# A two-helix binder on a bacterial ATPase: side chains at the interface

## Target and site

The target is a bacterial ATPase, and the chain used here may be only one domain of it. Its sequence is:

Target: MEKYKERKWSGEKGKKFGKVDDPYLPWGGRQAIAICTTCKAIYQNKRWFFDEELYRRHFQEETTNRVTCPGCQKVQDHYYEGVLTLEGAFLAEHKDEILMLLNREAERVATKSPLDRVIQIIPEDGDRLIVETTTEKLAQRLGKAVYRAYKGDLDFRWSHMNKFVRVYWSR

The binder is a 68-residue miniprotein whose helices 1 and 2 both face the target. The starting design is:

Starting design: QQGKRRKKIRRMARRIVRLLILLIEEIEYAIERGGRRGISRSTIRSLIRKLIQLIKEIIAFIRFLRQQ

Co-folded model of the target and the binder:
Amino acid sequence: MEKYKERKWSGEKGKKFGKVDDPYLPWGGRQAIAICTTCKAIYQNKRWFFDEELYRRHFQEETTNRVTCPGCQKVQDHYYEGVLTLEGAFLAEHKDEILMLLNREAERVATKSPLDRVIQIIPEDGDRLIVETTTEKLAQRLGKAVYRAYKGDLDFRWSHMNKFVRVYWSR
Amino acid sequence: QQGKRRKKIRRMARRIVRLLILLIEEIEYAIERGGRRGISRSTIRSLIRKLIQLIKEIIAFIRFLRQQ
């Protein structure tokens, strides 16, 4: 198996990801308070977060902006910014174990960061899993979590023109 | 209302362009990884999934343009 080095975020081409290139515009410039009617995340102080008590209070106020947060929009539109591909004989033999790790790590991140979501996990041919994520950071985090637990080979490939990362893990 | 429609048109178009670029990159990478052995069945399946997603986005875009 060929080993790959982590790629740097920028290279000789100097490609950078601009915030204005995200078609799911963040609420980052808005001062308003909003709640997500799908996942119950709250937008306040220029960020999205979970708080059950605060959500309940805002839900009772008819003037509160009711929207679909960027995380839910990306899930609904299948708009992935990261893809983690897991493959190999070790994966085939330990698939349930690895799936449990992926789900646990994804849930831990999602409870603290509503916009970082797993969109779907696609099993292929018994020896391959494709994990699609709403953010590139989550795909990297999941790949690193698998690497730390099981080692193997981890590689990152960044898109030249889009905010998108391909993460490859094999064993 | 017209501003909201224009924003949605831009958003849908950007998704289509993005998917096309991602598909092109996937093909280039598949050729690089395939080498003399050719492109694997799993890679072909991935390309087909992305192509289907692109087609669905184009259909959704056309439907939206026809609404008004």

Both the structures and the binding effects described here are calculated, not measured in a laboratory.

The site is mixed in character. Acidic residues (the target's Asp77, Glu124 and Asp125) lie near basic ones (Arg128, Arg157 and Arg166), with Pro23, Tyr79, Tyr80 and Phe164 offering apolar and aromatic surface. In the starting design, helix 1 brings arginines to Pro23, Asp77 and Tyr79, and glutamates to Arg157 and Arg166. Helix 2 runs along Arg128, Asp125, Glu124 and His78. Each mutant below is compared with the current lead, which at first is the starting design.

## Helix 2 beside Arg128

The first mutant has glutamate in place of Ser42, and its computed binding goes down, so the starting design remains the current lead. The binder's Ser42 hydrogen-bonds to the target's Arg128 and packs against it. The model gives no trustworthy placement for Glu42. A negative charge might be expected to suit Arg128, but the target's Glu124 and Asp125 are also close, and repulsion from them may offset that attraction.

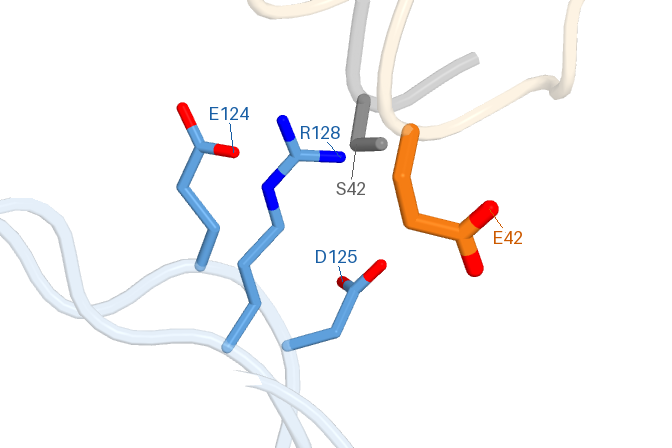
Glutamate in place of the binder's Ser42, with the old side chain gray, the new one orange, and the target's Glu124, Asp125 and Arg128 blue. Only one of the repeated predictions is pictured each time, with dashes for its possible hydrogen bonds; some don't hold up in repeat predictions, and the text doesn't count them.

## The arginines of helix 1

The next mutant carries three mutations: lysine in place of Arg11, glutamate in place of Arg15 and glutamine in place of Arg18. Computed binding goes down sharply, and the lead does not change. Before, Arg11 packs on the target's Pro23, Arg15 forms a salt bridge with Asp77 and packs on it and Tyr79, and Arg18 packs on Tyr79 and Asn162 while its side chain hydrogen-bonds to the main chain of Tyr80 and Lys163. None of the new side chains has a reliable modelled position. Glutamate facing Asp77 probably sets like charges against each other, though the three effects cannot be separated.

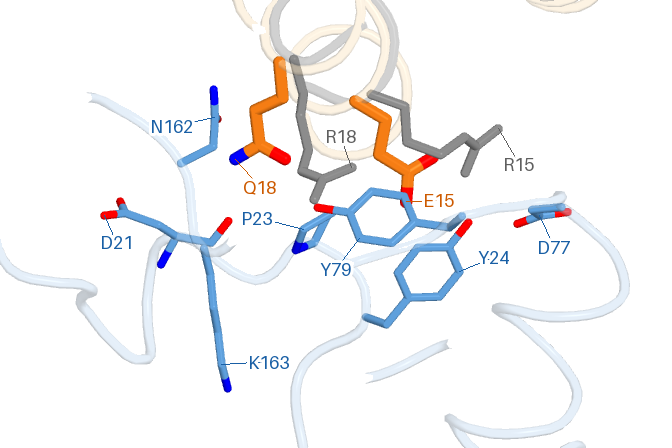
Glutamine in place of Arg18 and glutamate in place of Arg15, laid onto the earlier design's pose, near the target's Asp21, Pro23, Tyr24, Asp77, Tyr79, Asn162 and Lys163.

With tyrosine in place of Arg18 as the only mutation, computed binding again goes down, and the mutant is set aside. The lost residue is the same arginine that reaches Tyr79, Asn162 and the main chain of Tyr80 and Lys163. Tyr18 has no dependable pose, so its own contacts are unknown. A likely reason is that an uncharged ring does not make up for arginine's hydrogen bonds here.

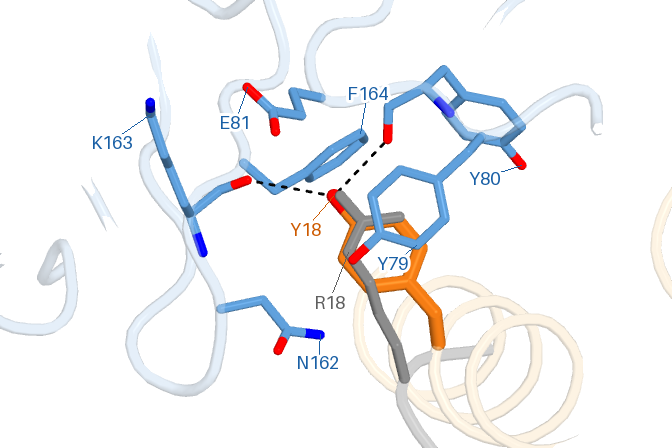
Tyrosine in place of the binder's Arg18, near the target's Tyr79, Tyr80, Glu81, Asn162, Lys163 and Phe164.

Serine in place of Arg14, together with lysine in place of Arg33, leaves computed binding about level, and the mutant is not carried forward. Arg14 only grazes the target's Pro23, whereas Ser14 packs against it. Arg33 holds a salt bridge with the target's Glu87, and Lys33 makes no lasting contact. Elsewhere, Arg11 and Arg15 pick up contacts with Tyr24, Gln53 gains a hydrogen bond to Tyr80, and Arg18 loses its packing on Asn162. These small gains may offset the missing salt bridge.

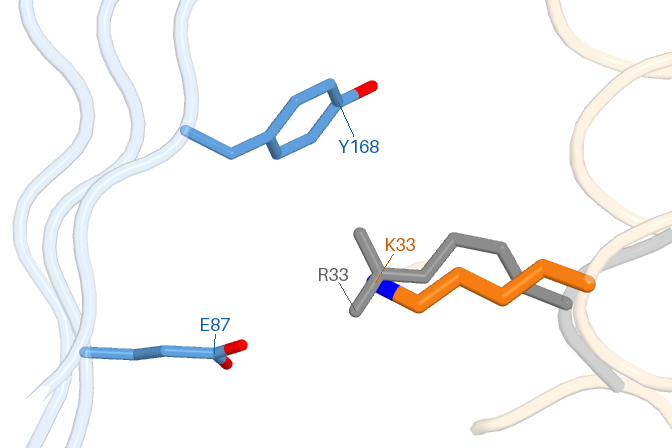
Lysine in place of the binder's Arg33, near the target's Glu87 and Tyr168.

## Helix 2 by Glu124 and His78, and Arg18 again

A mutant with histidine in place of Arg49 and methionine in place of Gln53 sees its computed binding go down, and the lead stands. Arg49 packs on the target's Ile122 and forms a salt bridge with Glu124. The side chain of Gln53 hydrogen-bonds to the main chain of His78. Neither replacement is placed with confidence. Methionine cannot supply that hydrogen bond, and histidine is a weaker partner for an acid than arginine, so either loss could contribute.

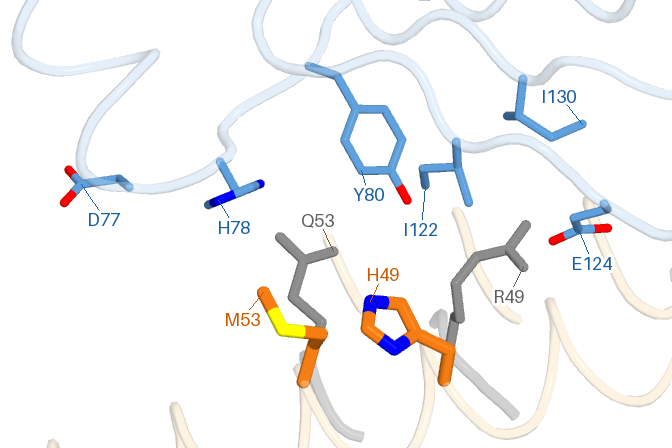
Histidine in place of Arg49 and methionine in place of Gln53, near the target's Asp77, His78, Tyr80, Ile122, Glu124 and Ile130.

Phenylalanine in place of Arg18 is tested alone, and computed binding goes down, leaving the starting design in the lead. The contacts at stake are again those with Tyr79, Asn162 and the main chain of Tyr80 and Lys163. Phe18 has no settled pose. Its side chain has neither charge nor hydrogen-bonding ability, which probably suits this polar spot poorly.

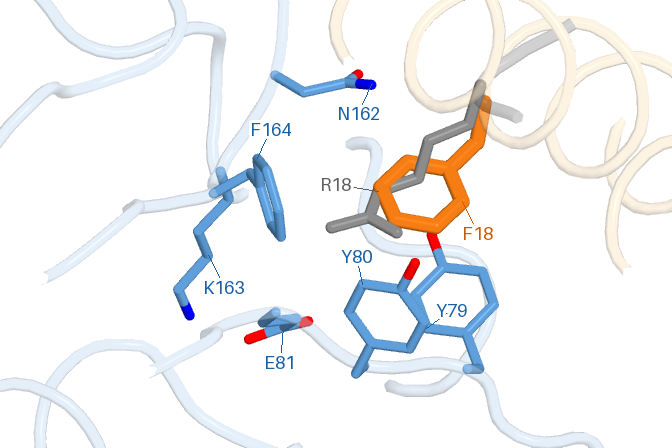
Phenylalanine in place of the binder's Arg18, near the target's Tyr79, Tyr80, Glu81, Asn162, Lys163 and Phe164.

## The apolar stripe of helix 1

With phenylalanine in place of Lys7 and isoleucine in place of Leu22, computed binding goes up, and this mutant becomes the current lead. Neither Lys7 nor Phe7 holds a steady contact with the target. Leu22 packs on Tyr80 and Phe164, and its backbone hydrogen-bonds to Arg166. Ile22 keeps all of this except the packing on Tyr80. Arg11 now packs on Tyr24, while Arg33 loses its salt bridge with Glu87. These contacts do not clearly explain the gain, nor show which mutation brings it.

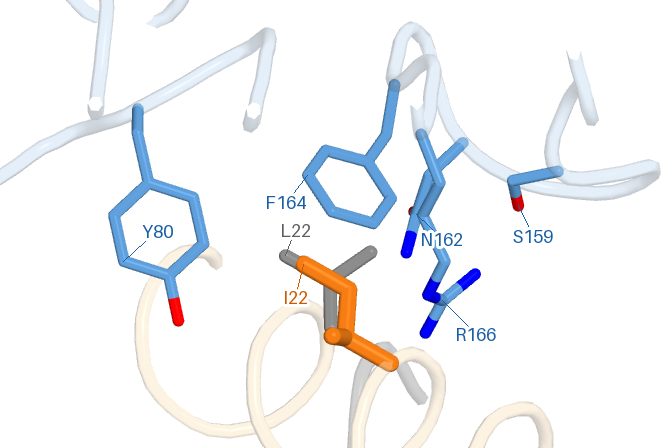
Isoleucine in place of the binder's Leu22, near the target's Tyr80, Ser159, Asn162, Phe164 and Arg166.

Phenylalanine in place of Leu19 and valine in place of Ile21 come next, and computed binding goes down, so the mutant is dropped. Leu19 lightly touches Tyr80, and Ile21 lightly touches Met161 and Asn162. After the change, Phe19 packs on Tyr80 and Val21 on Met161, so the local contacts look fuller. On helix 2, however, Ser42 no longer packs on Arg128, and Gln53 loses its hydrogen bond to the main chain of His78. Those losses may outweigh the added apolar contact.

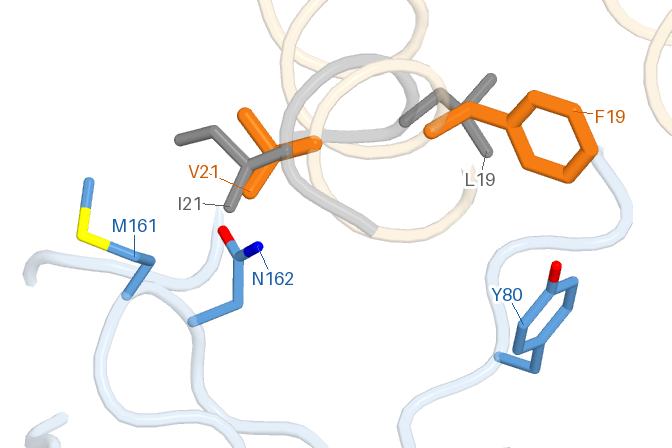
Valine in place of Ile21 and phenylalanine in place of Leu19, near the target's Tyr80, Met161 and Asn162.

## Helix 2 from Asp125 to Asp77

Tyrosine in place of Arg45, combined with isoleucine in place of Arg49, makes computed binding go down sharply, and the lead is unchanged. Arg45 forms a salt bridge with the target's Asp125, and Arg49 forms one with Glu124 while packing on Ile122. Tyr45 and Ile49 make no steady contact. Ser42 and Gln53 also lose their contacts with Arg128 and His78, although Ile21 gains packing on Asn162 and Arg33 regains its bridge to Glu87. Removing two positive charges from beside two acids is the likely main cost.

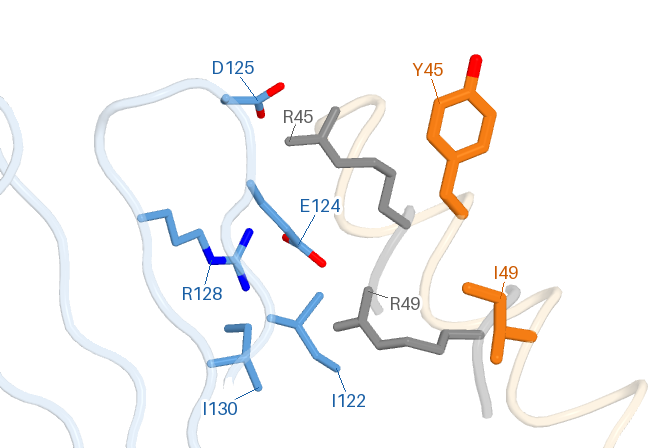
Isoleucine in place of Arg49 and tyrosine in place of Arg45, near the target's Ile122, Glu124, Asp125, Arg128 and Ile130.

A mutant with leucine in place of Arg14 and histidine in place of Arg45 shows almost no change in computed binding and does not replace the lead. The side chain of Arg14 hydrogen-bonds to the main chain of Asp21 and packs on Asp21 and Pro23. Leu14 keeps only Pro23. At the other site, the salt bridge from Arg45 to Asp125 gives way to hydrogen bonds from His45 to Asp125 and Arg128. Histidine's polar ring may preserve enough of the interaction there.

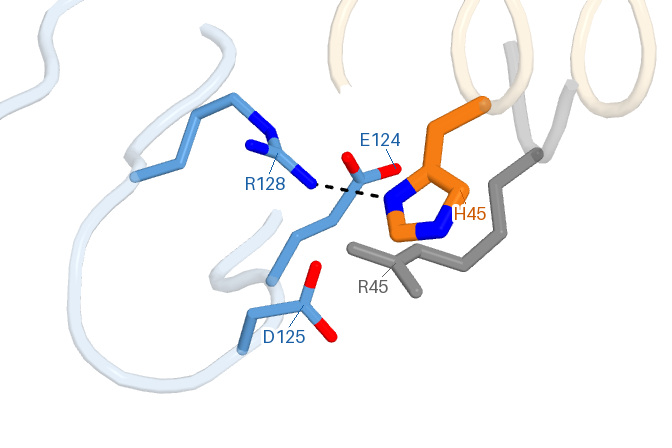
Histidine in place of the binder's Arg45, near the target's Glu124, Asp125 and Arg128.

Lysine in place of Glu57 is a single mutation, and computed binding goes down, so the lead remains. Glu57 only skims Asp77, whereas the side chain of Lys57 hydrogen-bonds to that residue's main chain. This local change looks favorable and does not explain the result. Elsewhere, Glu26 loses its salt bridge with Arg166, Ser42 moves its packing from Arg128 to Asp125, and Gln53 loses its hydrogen bond to the main chain of His78. New contacts from Arg33 to Glu87 and from Thr43 to Arg128 apparently do not compensate.

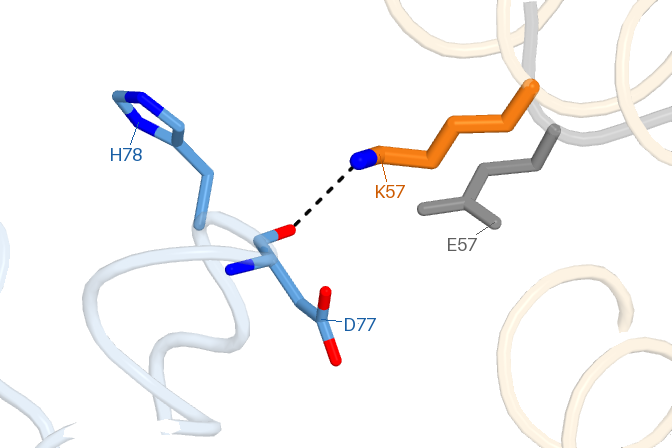
Lysine in place of the binder's Glu57, near the target's Asp77 and His78.

## The start of helix 1 near Pro23

Glutamine in place of Arg11, again a single mutation, makes computed binding go up, and the mutant is the new current lead. Arg11 packs on Pro23 and Tyr24 and hydrogen-bonds to Gln73. Gln11 keeps the packing, but its side chain now hydrogen-bonds to the main chain of Pro23. Arg15 also packs on Tyr24, and Arg18 on Glu81. A neutral polar side chain seems well suited to exposed main chain here.

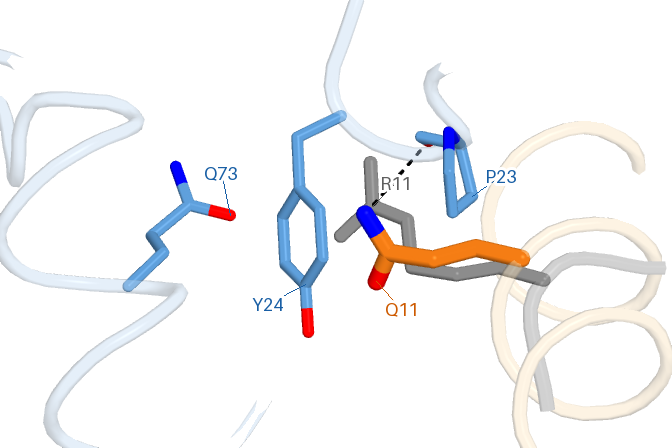
Glutamine in place of the binder's Arg11, near the target's Pro23, Tyr24 and Gln73.

With glutamine in place of Lys8 and lysine in place of Arg41, computed binding goes down, and the lead holds. None of these side chains, old or new, steadily touches the target. What changes lies nearby: Gln11 loses its packing on Tyr24, and Arg18 loses both its packing on Glu81 and its backbone hydrogen bond to Asn162. How the two mutations would cause this is not evident from the contacts.

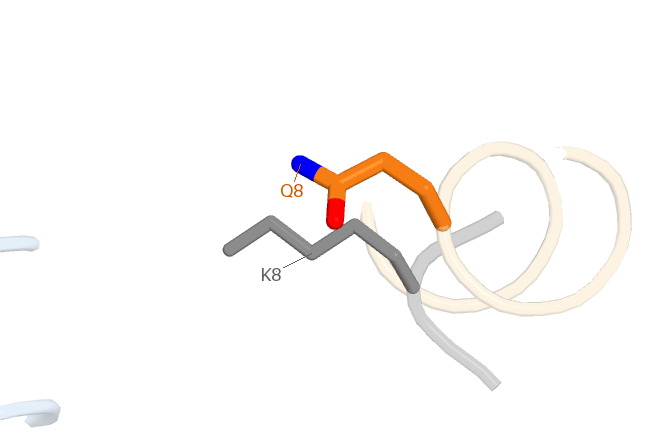
Glutamine in place of the binder's Lys8, with no target residue close enough to be drawn.

## Charges and rings along both helices

Asparagine in place of Tyr29 and glutamine in place of Arg45 together leave computed binding roughly where it was, and the lead is kept. Tyr29 packs on Arg157 and Tyr168, whereas Asn29 just brushes Arg157 and Arg166. Arg45 packs on Glu124 and bridges both Glu124 and Asp125; Gln45 retains only the packing. Gln53 gains a hydrogen bond to Tyr80, while Arg18 and Arg49 lose packing on Glu81 and Ile122. The contacts lost would suggest a drop, so the level result is not fully explained.

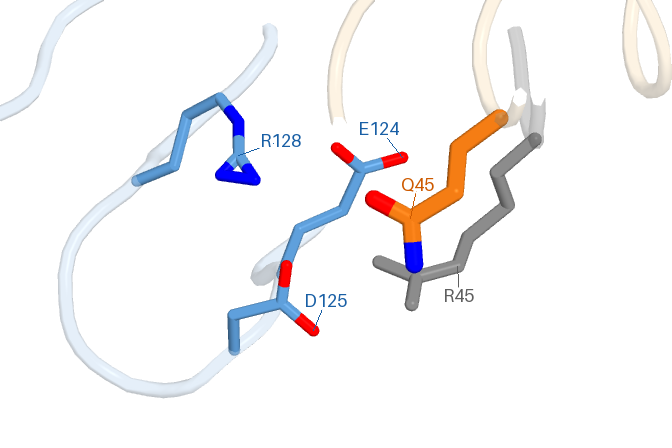
Glutamine in place of the binder's Arg45, near the target's Glu124, Asp125 and Arg128.

For histidine in place of Arg15 and tyrosine in place of Glu26, computed binding goes down sharply, and the lead is retained. Arg15 packs on Tyr24, Asp77 and Tyr79 and forms a salt bridge with Asp77. Glu26 forms one with Arg166. Neither new side chain has a confident position. Weakening one charge pair and removing another is a plausible cause, but the two shares remain unknown.

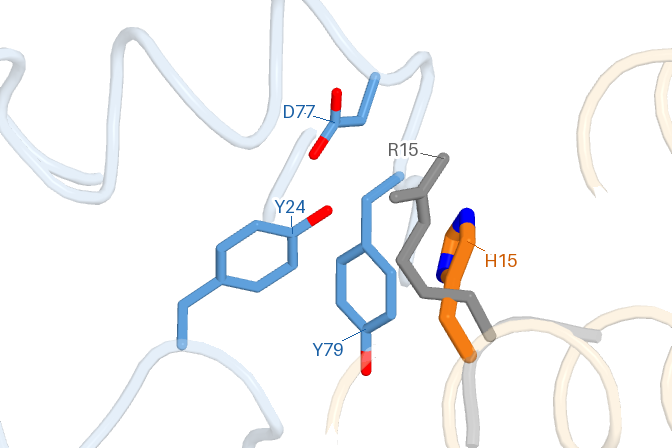
Histidine in place of the binder's Arg15, laid onto the earlier design's pose, near the target's Tyr24, Asp77 and Tyr79.

## From Arg157 across to Tyr80 and Asp77

Three mutations come together here: isoleucine in place of Tyr29, histidine in place of Lys50 and asparagine in place of Gln53. Computed binding goes up, and the mutant takes over as the current lead. Ile29 packs on Arg157 and Arg166, where Tyr29 packs on Arg157 and Tyr168. His50 keeps Lys50's packing on Tyr80 and adds a hydrogen bond to it. Asn53 hydrogen-bonds to Tyr80 instead of the main chain of His78. Gln11 loses its packing on Pro23 and Tyr24, yet Leu19 now packs on Tyr80. The polar contacts around Tyr80 may help, but no single mutation can claim the gain.

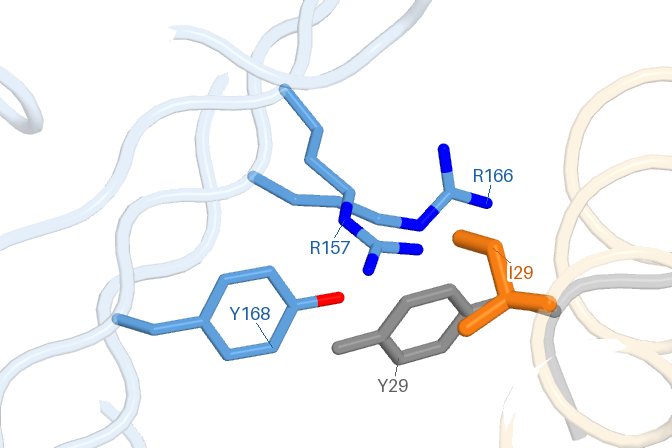
Isoleucine in place of the binder's Tyr29, near the target's Arg157, Arg166 and Tyr168.

Arginine in place of Lys56 and histidine in place of Glu57 make computed binding go up, and this mutant becomes the current lead. Residue 56 has no steady target contact before or after. Glu57 merely grazes Asp77, but His57 packs on Asp77 and Tyr79, and its side chain hydrogen-bonds to the main chain of Asp77. On helix 1, Lys4 now packs on Trp27 and Phe7 on Leu25 and Pro26, while Arg15 and Arg18 give up some contacts with Tyr24, Asp77 and Tyr79. Replacing an acid beside Asp77 with a polar ring probably helps, though the pair was tested together.

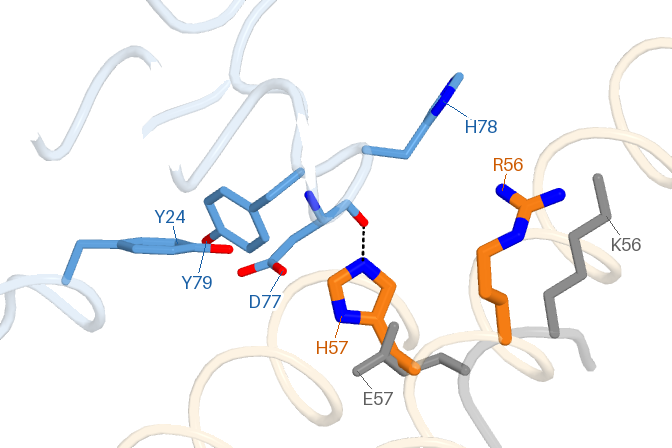
Histidine in place of Glu57 and arginine in place of Lys56, near the target's Tyr24, Asp77, His78 and Tyr79.

## The resulting design

This last lead is the best design overall, with computed binding far above that of the starting design.

Best design: QQGKRRFKIRQMARRIVRLLIILIEEIEIAIERGGRRGISRSTIRSLIRHLINLIRHIIAFIRFLRQQ

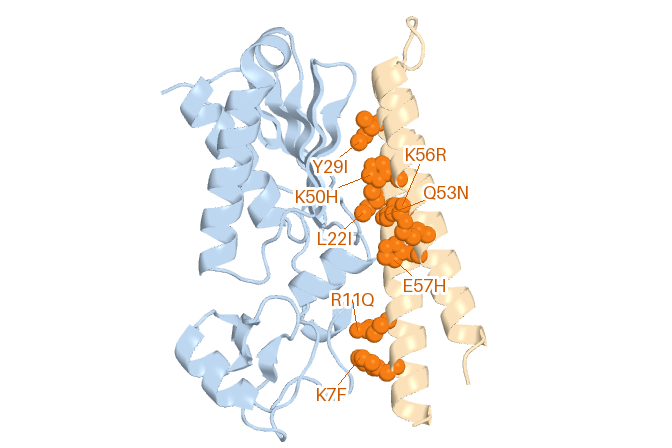
The whole final complex, with the target pale blue, the binder pale orange, and the side chains that differ from the start shown as orange spheres.

## What this target wants from a binder

On helix 1, the predictions favor keeping arginine at position 18, since tyrosine and phenylalanine each lower computed binding when tested alone. Arginine at 15, facing Asp77, and glutamate at 26, facing Arg166, also look important, but they were changed only alongside other residues. Glutamine at 11 is the clearest single gain, meeting the main chain near Pro23. Position 14 tolerates serine or leucine, at least in the pairs tried.

The apolar side chains favored on helix 1 are isoleucine at 22 and 29 and phenylalanine at 7, each supported only within a combination. In the best design, Phe7 packs on Leu25, Pro26 and Trp27. Fuller apolar contact is no guarantee, as the paired changes at 19 and 21 show.

On helix 2, a small polar serine at 42 is preferred to glutamate. Arginine at 49 suits Glu124, and both mutants that replace it do worse, though each carries a second mutation. Position 45 accepts histidine or glutamine in the pairs tried, but losing arginine at both 45 and 49 is predicted to be costly. Near Tyr80 and Asp77, polar side chains at 50, 53 and 57 appear in the best design, with histidine at 57 supported and lysine there disfavored.

The predictions advise against placing an acid opposite Asp77, aromatic rings at position 18, or uncharged side chains at both 45 and 49. They also caution that residues without direct contact, such as 8 and 41, may still matter.